Binder design against the iron-sulfur cluster assembly protein CyaY

A tryptophan on a beta strand was the most distinctive residue of this site on CyaY from Sutterellaceae. Around it lay small hydrophobic residues, several polar side chains and the edge of the sheet. The binder was a 79-residue minibinder. All structures and binding outcomes described here were computed, and none was backed by an experiment.

Target sequence: MTETEFIELAESTLQRIQSAVEAVDDDLDVDRQGNVLTIEFDDGFQIVINSQTPTQQLWLASVKGGHHYERNAGEWLDTCTRRSIFKDLSSLLTQKLGRAVELIA

Starting binder sequence: SEEEERRKYYVLMIILKGPGGKLIVEEKIVTFSMLERVVEEVKRLARSGDNMGVDVMASSRELLERLRERLRREGIEVQ

Predicted starting complex, target first:
Amino acid sequence: MTETEFIELAESTLQRIQSAVEAVDDDLDVDRQGNVLTIEFDDGFQIVINSQTPTQQLWLASVKGGHHYERNAGEWLDTCTRRSIFKDLSSLLTQKLGRAVELIA
Amino acid sequence: SEEEERRKYYVLMIILKGPGGKLIVEEKIVTFSMLERVVEEVKRLARSGDNMGVDVMASSRELLERLRERLRREGIEVQ
């Protein structure tokens, strides 16, 4: 994948994540600054997602740990667990909100 | 080669864990030769403010492993 293709795909993905998360709960504060997306819960818990052009990855950080996602066959998959970033986010949101959440990729 | 690895630039994220799950994220461009300087900076950041822990992410698995080992030797727990 070219650098330009990665930048466009990463930007599109961050926008889709932002829109999907904002649709889940009005109390979630979602902020986008360039290639960095921050999701803040009402108790102050934060998830930070950004794009990393040198590795062509998305990175996710929270106090629970950090994850690297690579593009593979139309999905963003954790390099270790092979779970999609949307599935990981859905699990985090489900746990934090106490109700079932499934983000649509 | 080992000399080529020492001259390559890598992305490092330093993640400061604050109260209630708040994060402060700092991104740096580093080389392997900066490892000890990076360790000292992470130590300084980990010991400042209300921070409750620190973690690191890097674009090189080897750099990340070396940095984590060095930090653990300094008494700084990282994931």

In the starting model, the binder's V11, M13, M57 and S59 gathered around that tryptophan, the target's W59. Binder residues G20, G21 and L23 formed backbone hydrogen bonds with the target's F45 and Q46, while L23 and V25 covered the target's V48. Each step made one or two replacements in the template, meaning the best design up to that point, and was compared with it.

Step 1. After K17R and L23P, the predicted affinity for the target was much lower. In the template, K17 on the binder's first strand had rested on the target's V63 and hydrogen bonded to its backbone. L23, on the second strand, had made a backbone hydrogen bond to the target's Q46 and filled the surface formed by V48, A61, S62 and V63. The variant could not be placed reliably. Proline lacks a backbone NH and fits poorly in strands, making it a plausible cause, but the two replacements were not separated. Neither was kept.

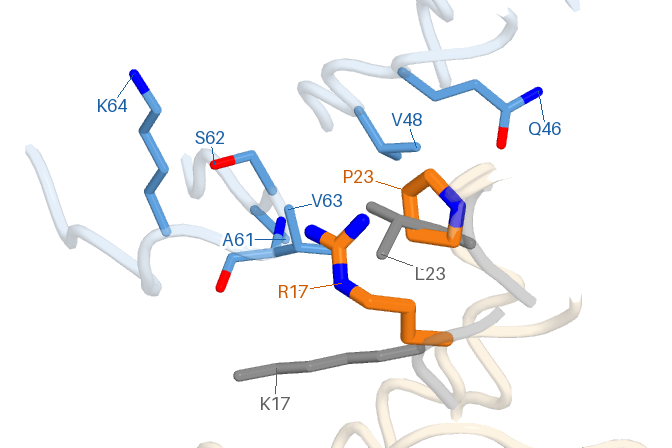
Binder replacements K17R and L23P, overlaid on the template's pose near target Q46, V48, A61 and V63, with old side chains in gray, new ones in orange and target residues in blue. The close-ups each come from a single predicted structure, whose polar contacts are dashed; the text goes by what most predictions agree on, which may be fewer bonds.

Step 2. Applied to the template, V11A with M57Q strongly disfavored binding in the prediction. V11, on the first strand, had lain against the target's P54 and W59, and M57, on the third, had stretched across W59, G66, H67 and H68. No dependable binding arrangement emerged for the variant. A shorter side chain at one position and a more polar one at the other probably stripped hydrophobic cover from the tryptophan, though their shares of the loss were unknown. The template stayed as it was.

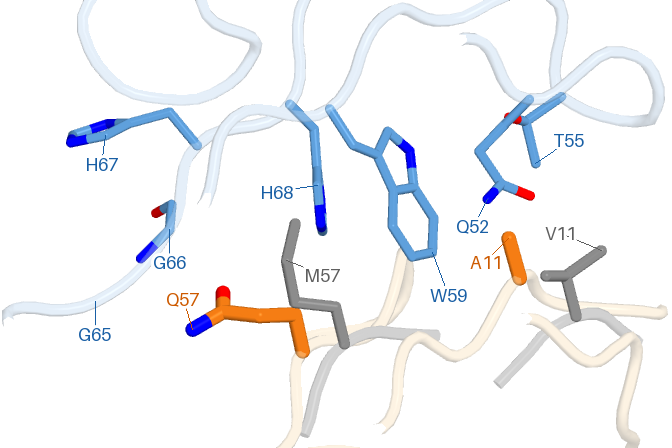
Binder replacements V11A and M57Q beside target T55, W59, G66, H67 and H68.

Step 3. According to the prediction, V11R with M57A made the binder far worse at holding the target. The same contacts around the target's P54, W59 and H68 were at stake, and again the model settled on no trustworthy pose. Arginine brought a long, charged chain to a nonpolar spot, while alanine would have lacked methionine's reach. Either could have done the damage, and both were discarded.

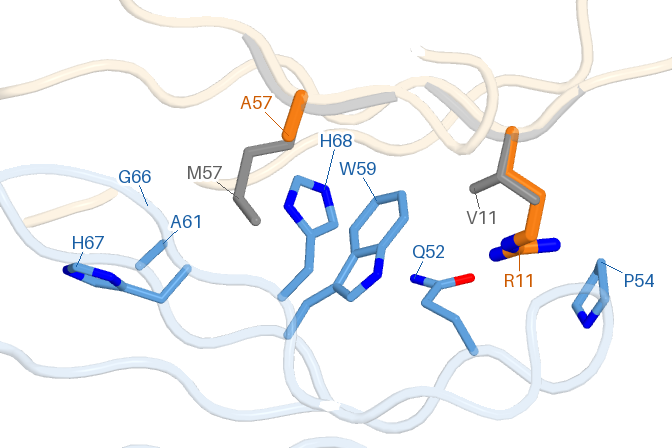
Binder replacements V11R and M57A, superimposed on the template's pose near target P54, W59 and H68.

Step 4. Judged against the template, the L23R and E27R variant's modelled hold on the target was much looser. L23 had occupied the patch around the target's V48 and A61, and E27, farther along the second strand, had hydrogen bonded to the target's Q52. The variant's position on the target was left uncertain. Burying a charge in the leucine's place would be costly, although the charge reversal at binder position 27 may also have contributed. The pair was dropped.

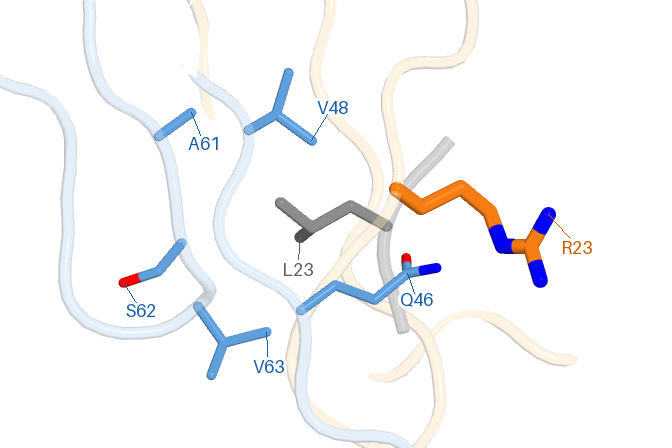
Binder replacement L23R, laid onto the template's pose among target Q46, V48, A61, S62 and V63.

Step 5. Predicted affinity for the target following V11P increased greatly. Valine had touched the target's P54 and W59, and proline retained these contacts while also reaching T55. Elsewhere, the binder's E27 switched its hydrogen bond from the target's Q52 to N50, and the binder's I15 left the target's A61, suggesting a small shift in seating. Proline often disrupts strands, but here its compact, rigid ring apparently suited the start of a target helix and the neighboring tryptophan. This variant became the template.

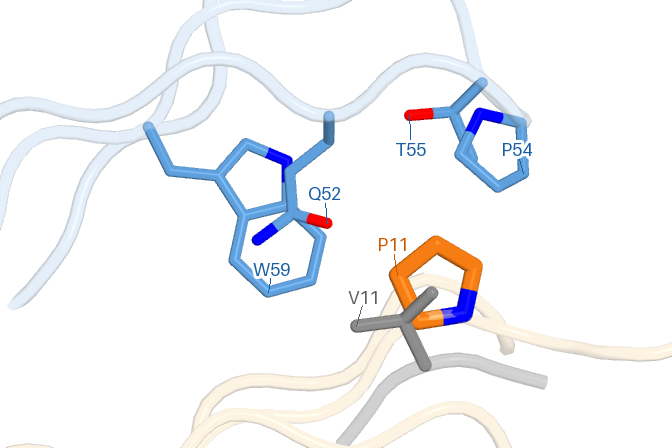
Binder replacement V11P next to target Q52, P54, T55 and W59.

Step 6. In this binder, P11E with K22H sharply reduced predicted binding. Glutamate lay against the target's Q52 and P54, giving up proline's contacts with T55 and W59. On the second strand, K22 had leaned on the target's Q46, whereas histidine only grazed G44, Q46 and V63. The binder's I15 regained the target's A61, but L23 lost V48. Weaker hydrophobic packing at both ends of the site offered a likely explanation, without showing which replacement mattered more. Neither was carried forward.

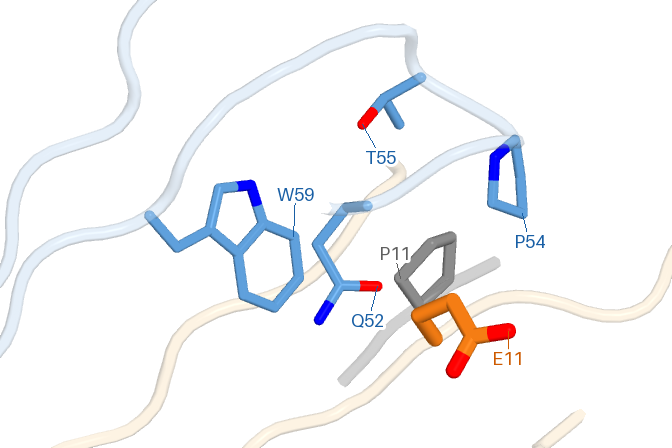
Binder replacement P11E near target Q52, P54, T55 and W59.

Step 7. After I29E, the computed affinity for the target was higher. This second-strand position lay at the rim of the interface, where isoleucine and glutamate alike only brushed the target's P54. The contacts did not explain the gain, though a charged side chain may simply have suited such a peripheral spot. I29E joined V11P in the template.

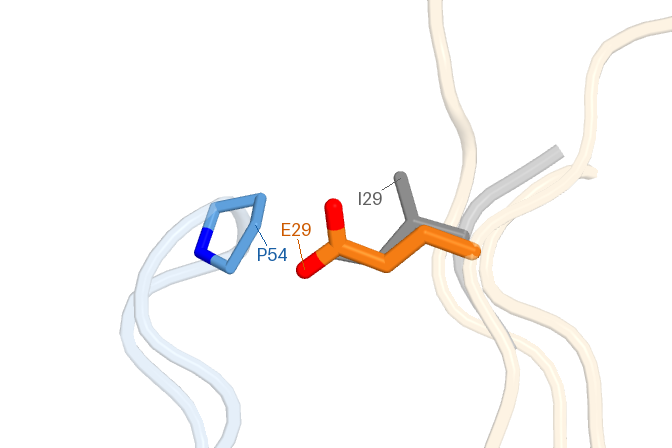
Binder replacement I29E beside target P54.

Step 8. Applied to the template, L23M with E29L was predicted to be roughly binding-neutral. Methionine preserved leucine's backbone hydrogen bond to the target's Q46 and its packing against V48, A61, S62 and V63, and it also lay against Q46. The binder's L29 skimmed the target's P54 as glutamate had, and P11 picked up a contact with the target's Q52. A flexible hydrophobic chain thus seemed acceptable at binder position 23, although opposing effects of the two replacements could have cancelled. The template retained L23 and E29.

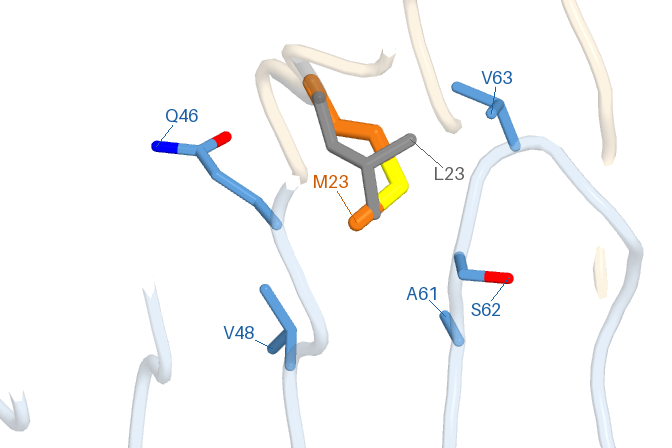
Binder replacement L23M among target Q46, V48, A61, S62 and V63.

Step 9. According to the prediction, M13Q left the binder much worse at holding the target. Methionine, on the first strand, had rested on the target's W59. Glutamine still touched that ring and added a hydrogen bond to the target's N50, while the binder's E27 gained one to Q52. The extra bonds evidently did not compensate, probably because an amide is costly to remove from water and is a poorer partner for tryptophan than methionine's sulfur-containing chain. M13 was retained.

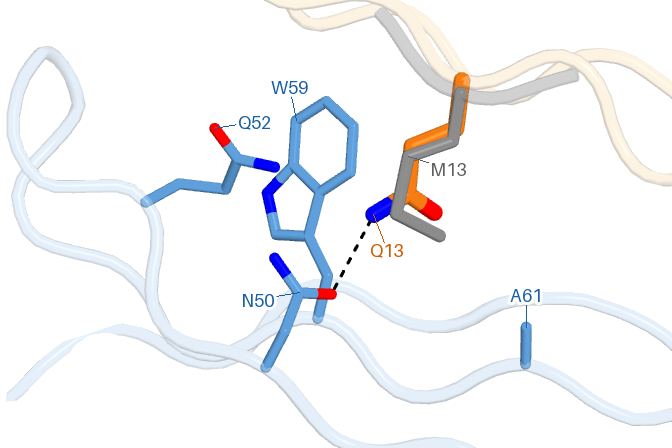
Binder replacement M13Q near target N50, Q52, W59 and A61.

Step 10. Judged against the template, the M52E variant's predicted hold on the target was neither appreciably firmer nor looser. The position lay in a binder loop, and neither methionine nor glutamate made a lasting contact with the target. This fitted the tolerance of a large change in chemistry. The replacement was not adopted at this step.

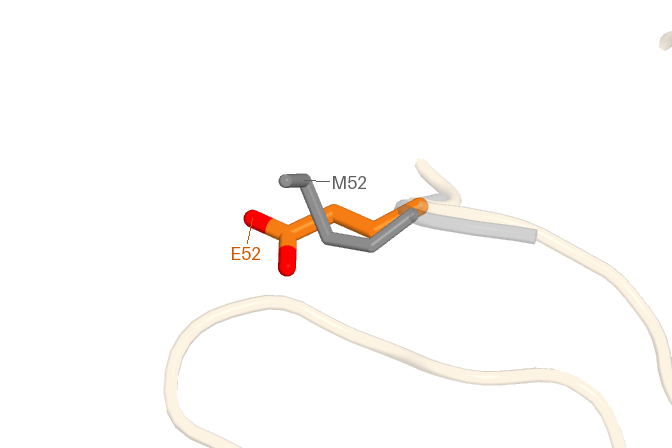
Binder replacement M52E, with no target residue close enough to be drawn.

Step 11. Modelled affinity following L23I and A58K decreased steeply relative to the template. L23 had fitted against the target's V48, A61, S62 and V63, while A58, on the third strand, had made only glancing contact with W59 and H68. The variant had no convincing docked position. Isoleucine branches closer to the backbone than leucine and might have fitted the patch badly, or the much longer lysine might have disturbed the region near the tryptophan. The step could not distinguish these possibilities, and both replacements were set aside.

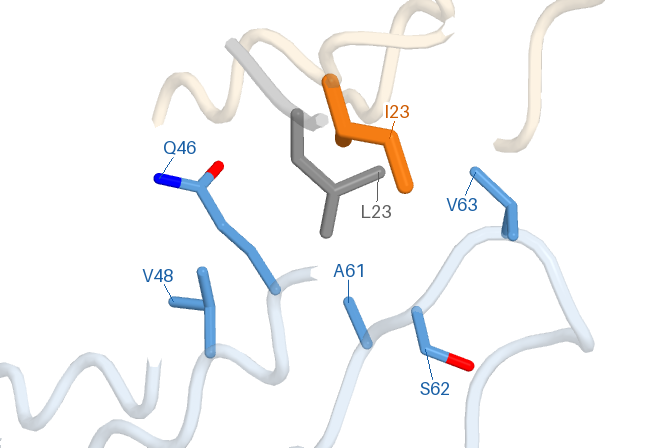
Binder replacement L23I, overlaid on the template's pose near target Q46, V48, A61, S62 and V63.

Step 12. In this binder, K28L did not noticeably alter predicted binding. Although it sat on the second strand next to E27, neither lysine nor leucine engaged the target consistently. Neighboring side chains in a strand point in opposite directions, so the added hydrophobic surface probably faced away from the site. The template kept K28.

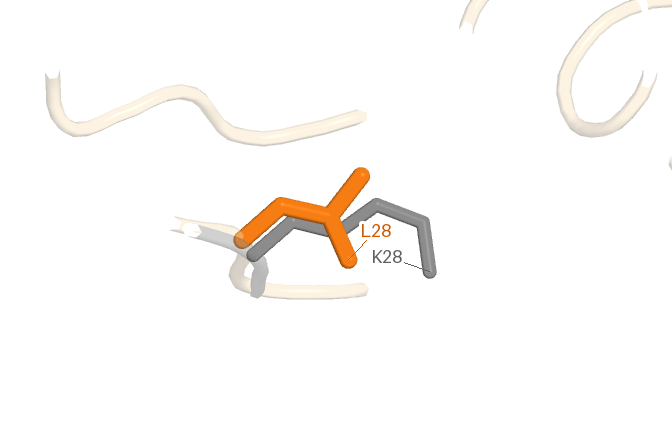
Binder replacement K28L, with no target residue near enough to appear.

Step 13. After P11R, the expected affinity for the target was lower. Arginine touched only the target's P54, losing proline's contacts with T55 and W59. Glutamate had lost the same contacts in step 6, which suggested that this corner preferred a compact nonpolar residue to a long side chain of either charge. P11 stayed.

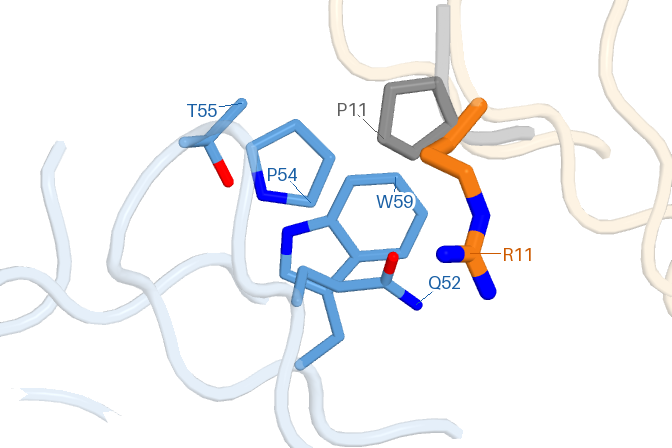
Binder replacement P11R beside target Q52, P54, T55 and W59.

Step 14. Applied to the template, S59V heavily disfavored binding in the model. The binder's S59, in a loop after the third strand, had touched the target's W59. Valine maintained that contact and added the target's T55, while the binder's L23 gained packing against Q46. These contacts did not account for the loss. A branched side chain may have strained the loop or crowded the neighboring residues, and the serine was kept.

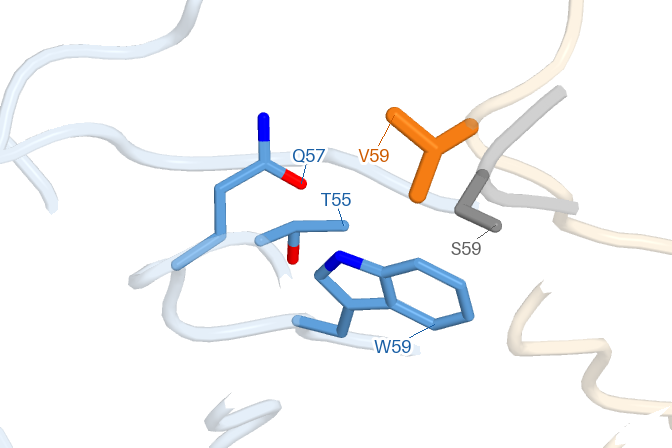
Binder replacement S59V near target T55, Q57 and W59.

Step 15. According to the prediction, L23N made the binder far worse at holding the target. Leucine's contacts with the target's Q46, V48, A61, S62 and V63 gave way to a complex that could not be modelled with confidence. Asparagine is near leucine in size but polar, and this lone replacement gave the clearest sign that the patch needed a hydrophobic partner. L23 remained in the template.

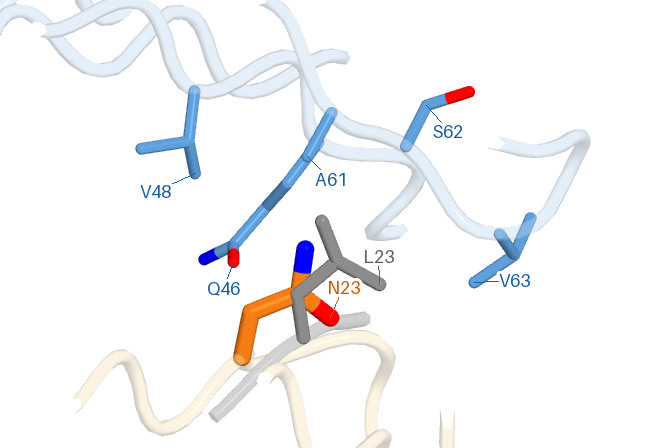
Binder replacement L23N among target Q46, V48, A61, S62 and V63.

Step 16. Judged against the template, the M57Y variant's computed hold on the target was far looser. Methionine had lain along the target's W59, G66, H67 and H68, but no reliable pose was found with tyrosine. The broad, stiff ring probably could not follow a surface that suited a slender, flexible chain. Glutamine and alanine had also fared badly here, though only alongside other replacements. M57 was kept.

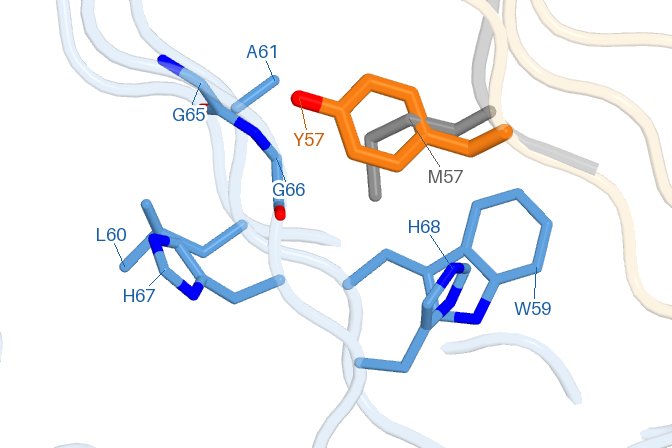
Binder replacement M57Y, superimposed on the template's pose near target W59, G66, H67 and H68.

Step 17. Predicted affinity following E27Q and M52E increased over that of the template. The binder's E27 had hydrogen bonded to the target's N50, and glutamine bonded to both N50 and Q52. Its amide can donate as well as accept hydrogen bonds, which plausibly suited these two amide partners. Binder position 52 still had no persistent contact with the target. Since M52E alone had been neutral on the same template in step 10, E27Q was the likely source of the gain. Both replacements were carried forward.

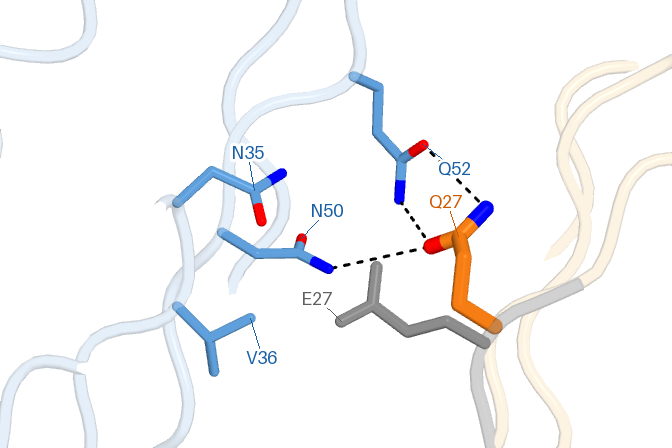
Binder replacement E27Q near target N35, V36, N50 and Q52.

The best design overall came from step 17 and carried V11P, E27Q, I29E and M52E. It was predicted to bind far better than the starting design, with a confidently modelled interface.

Final binder sequence: SEEEERRKYYPLMIILKGPGGKLIVEQKEVTFSMLERVVEEVKRLARSGDNEGVDVMASSRELLERLRERLRREGIEVQ

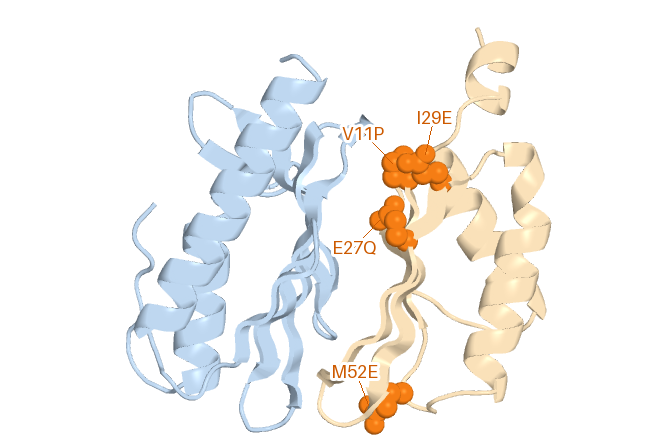
The whole final complex, with the target in pale blue, the binder in pale orange and side chains that differ from the start as orange spheres.

The predictions favored a binder that closely enclosed the target's W59. This meant a compact proline at binder position 11, also touching the target's P54 and T55, flexible methionines at positions 13 and 57, and a small serine at position 59. The target's V48, A61 and V63 patch called for leucine, or possibly methionine, at binder position 23, with V25 and K17 alongside. Backbone hydrogen bonds from the binder's G20, G21 and L23 held the target's sheet edge at F45 and Q46, and the binder's K22 formed a salt bridge with the target's E40 in the final model.

Among polar residues, the predictions favored glutamine at binder position 27, facing the target's N50 and Q52, and glutamate over isoleucine at the peripheral position 29. Binder positions 28 and 52 tolerated the changes tried. The models argued against long charged side chains at binder position 11, polar ones at 13 and 23, an aromatic ring at 57 and branching at 59. Extra hydrogen bonds or contacts were no guarantee of better predicted binding when they came with a poorer match to the tryptophan's surroundings.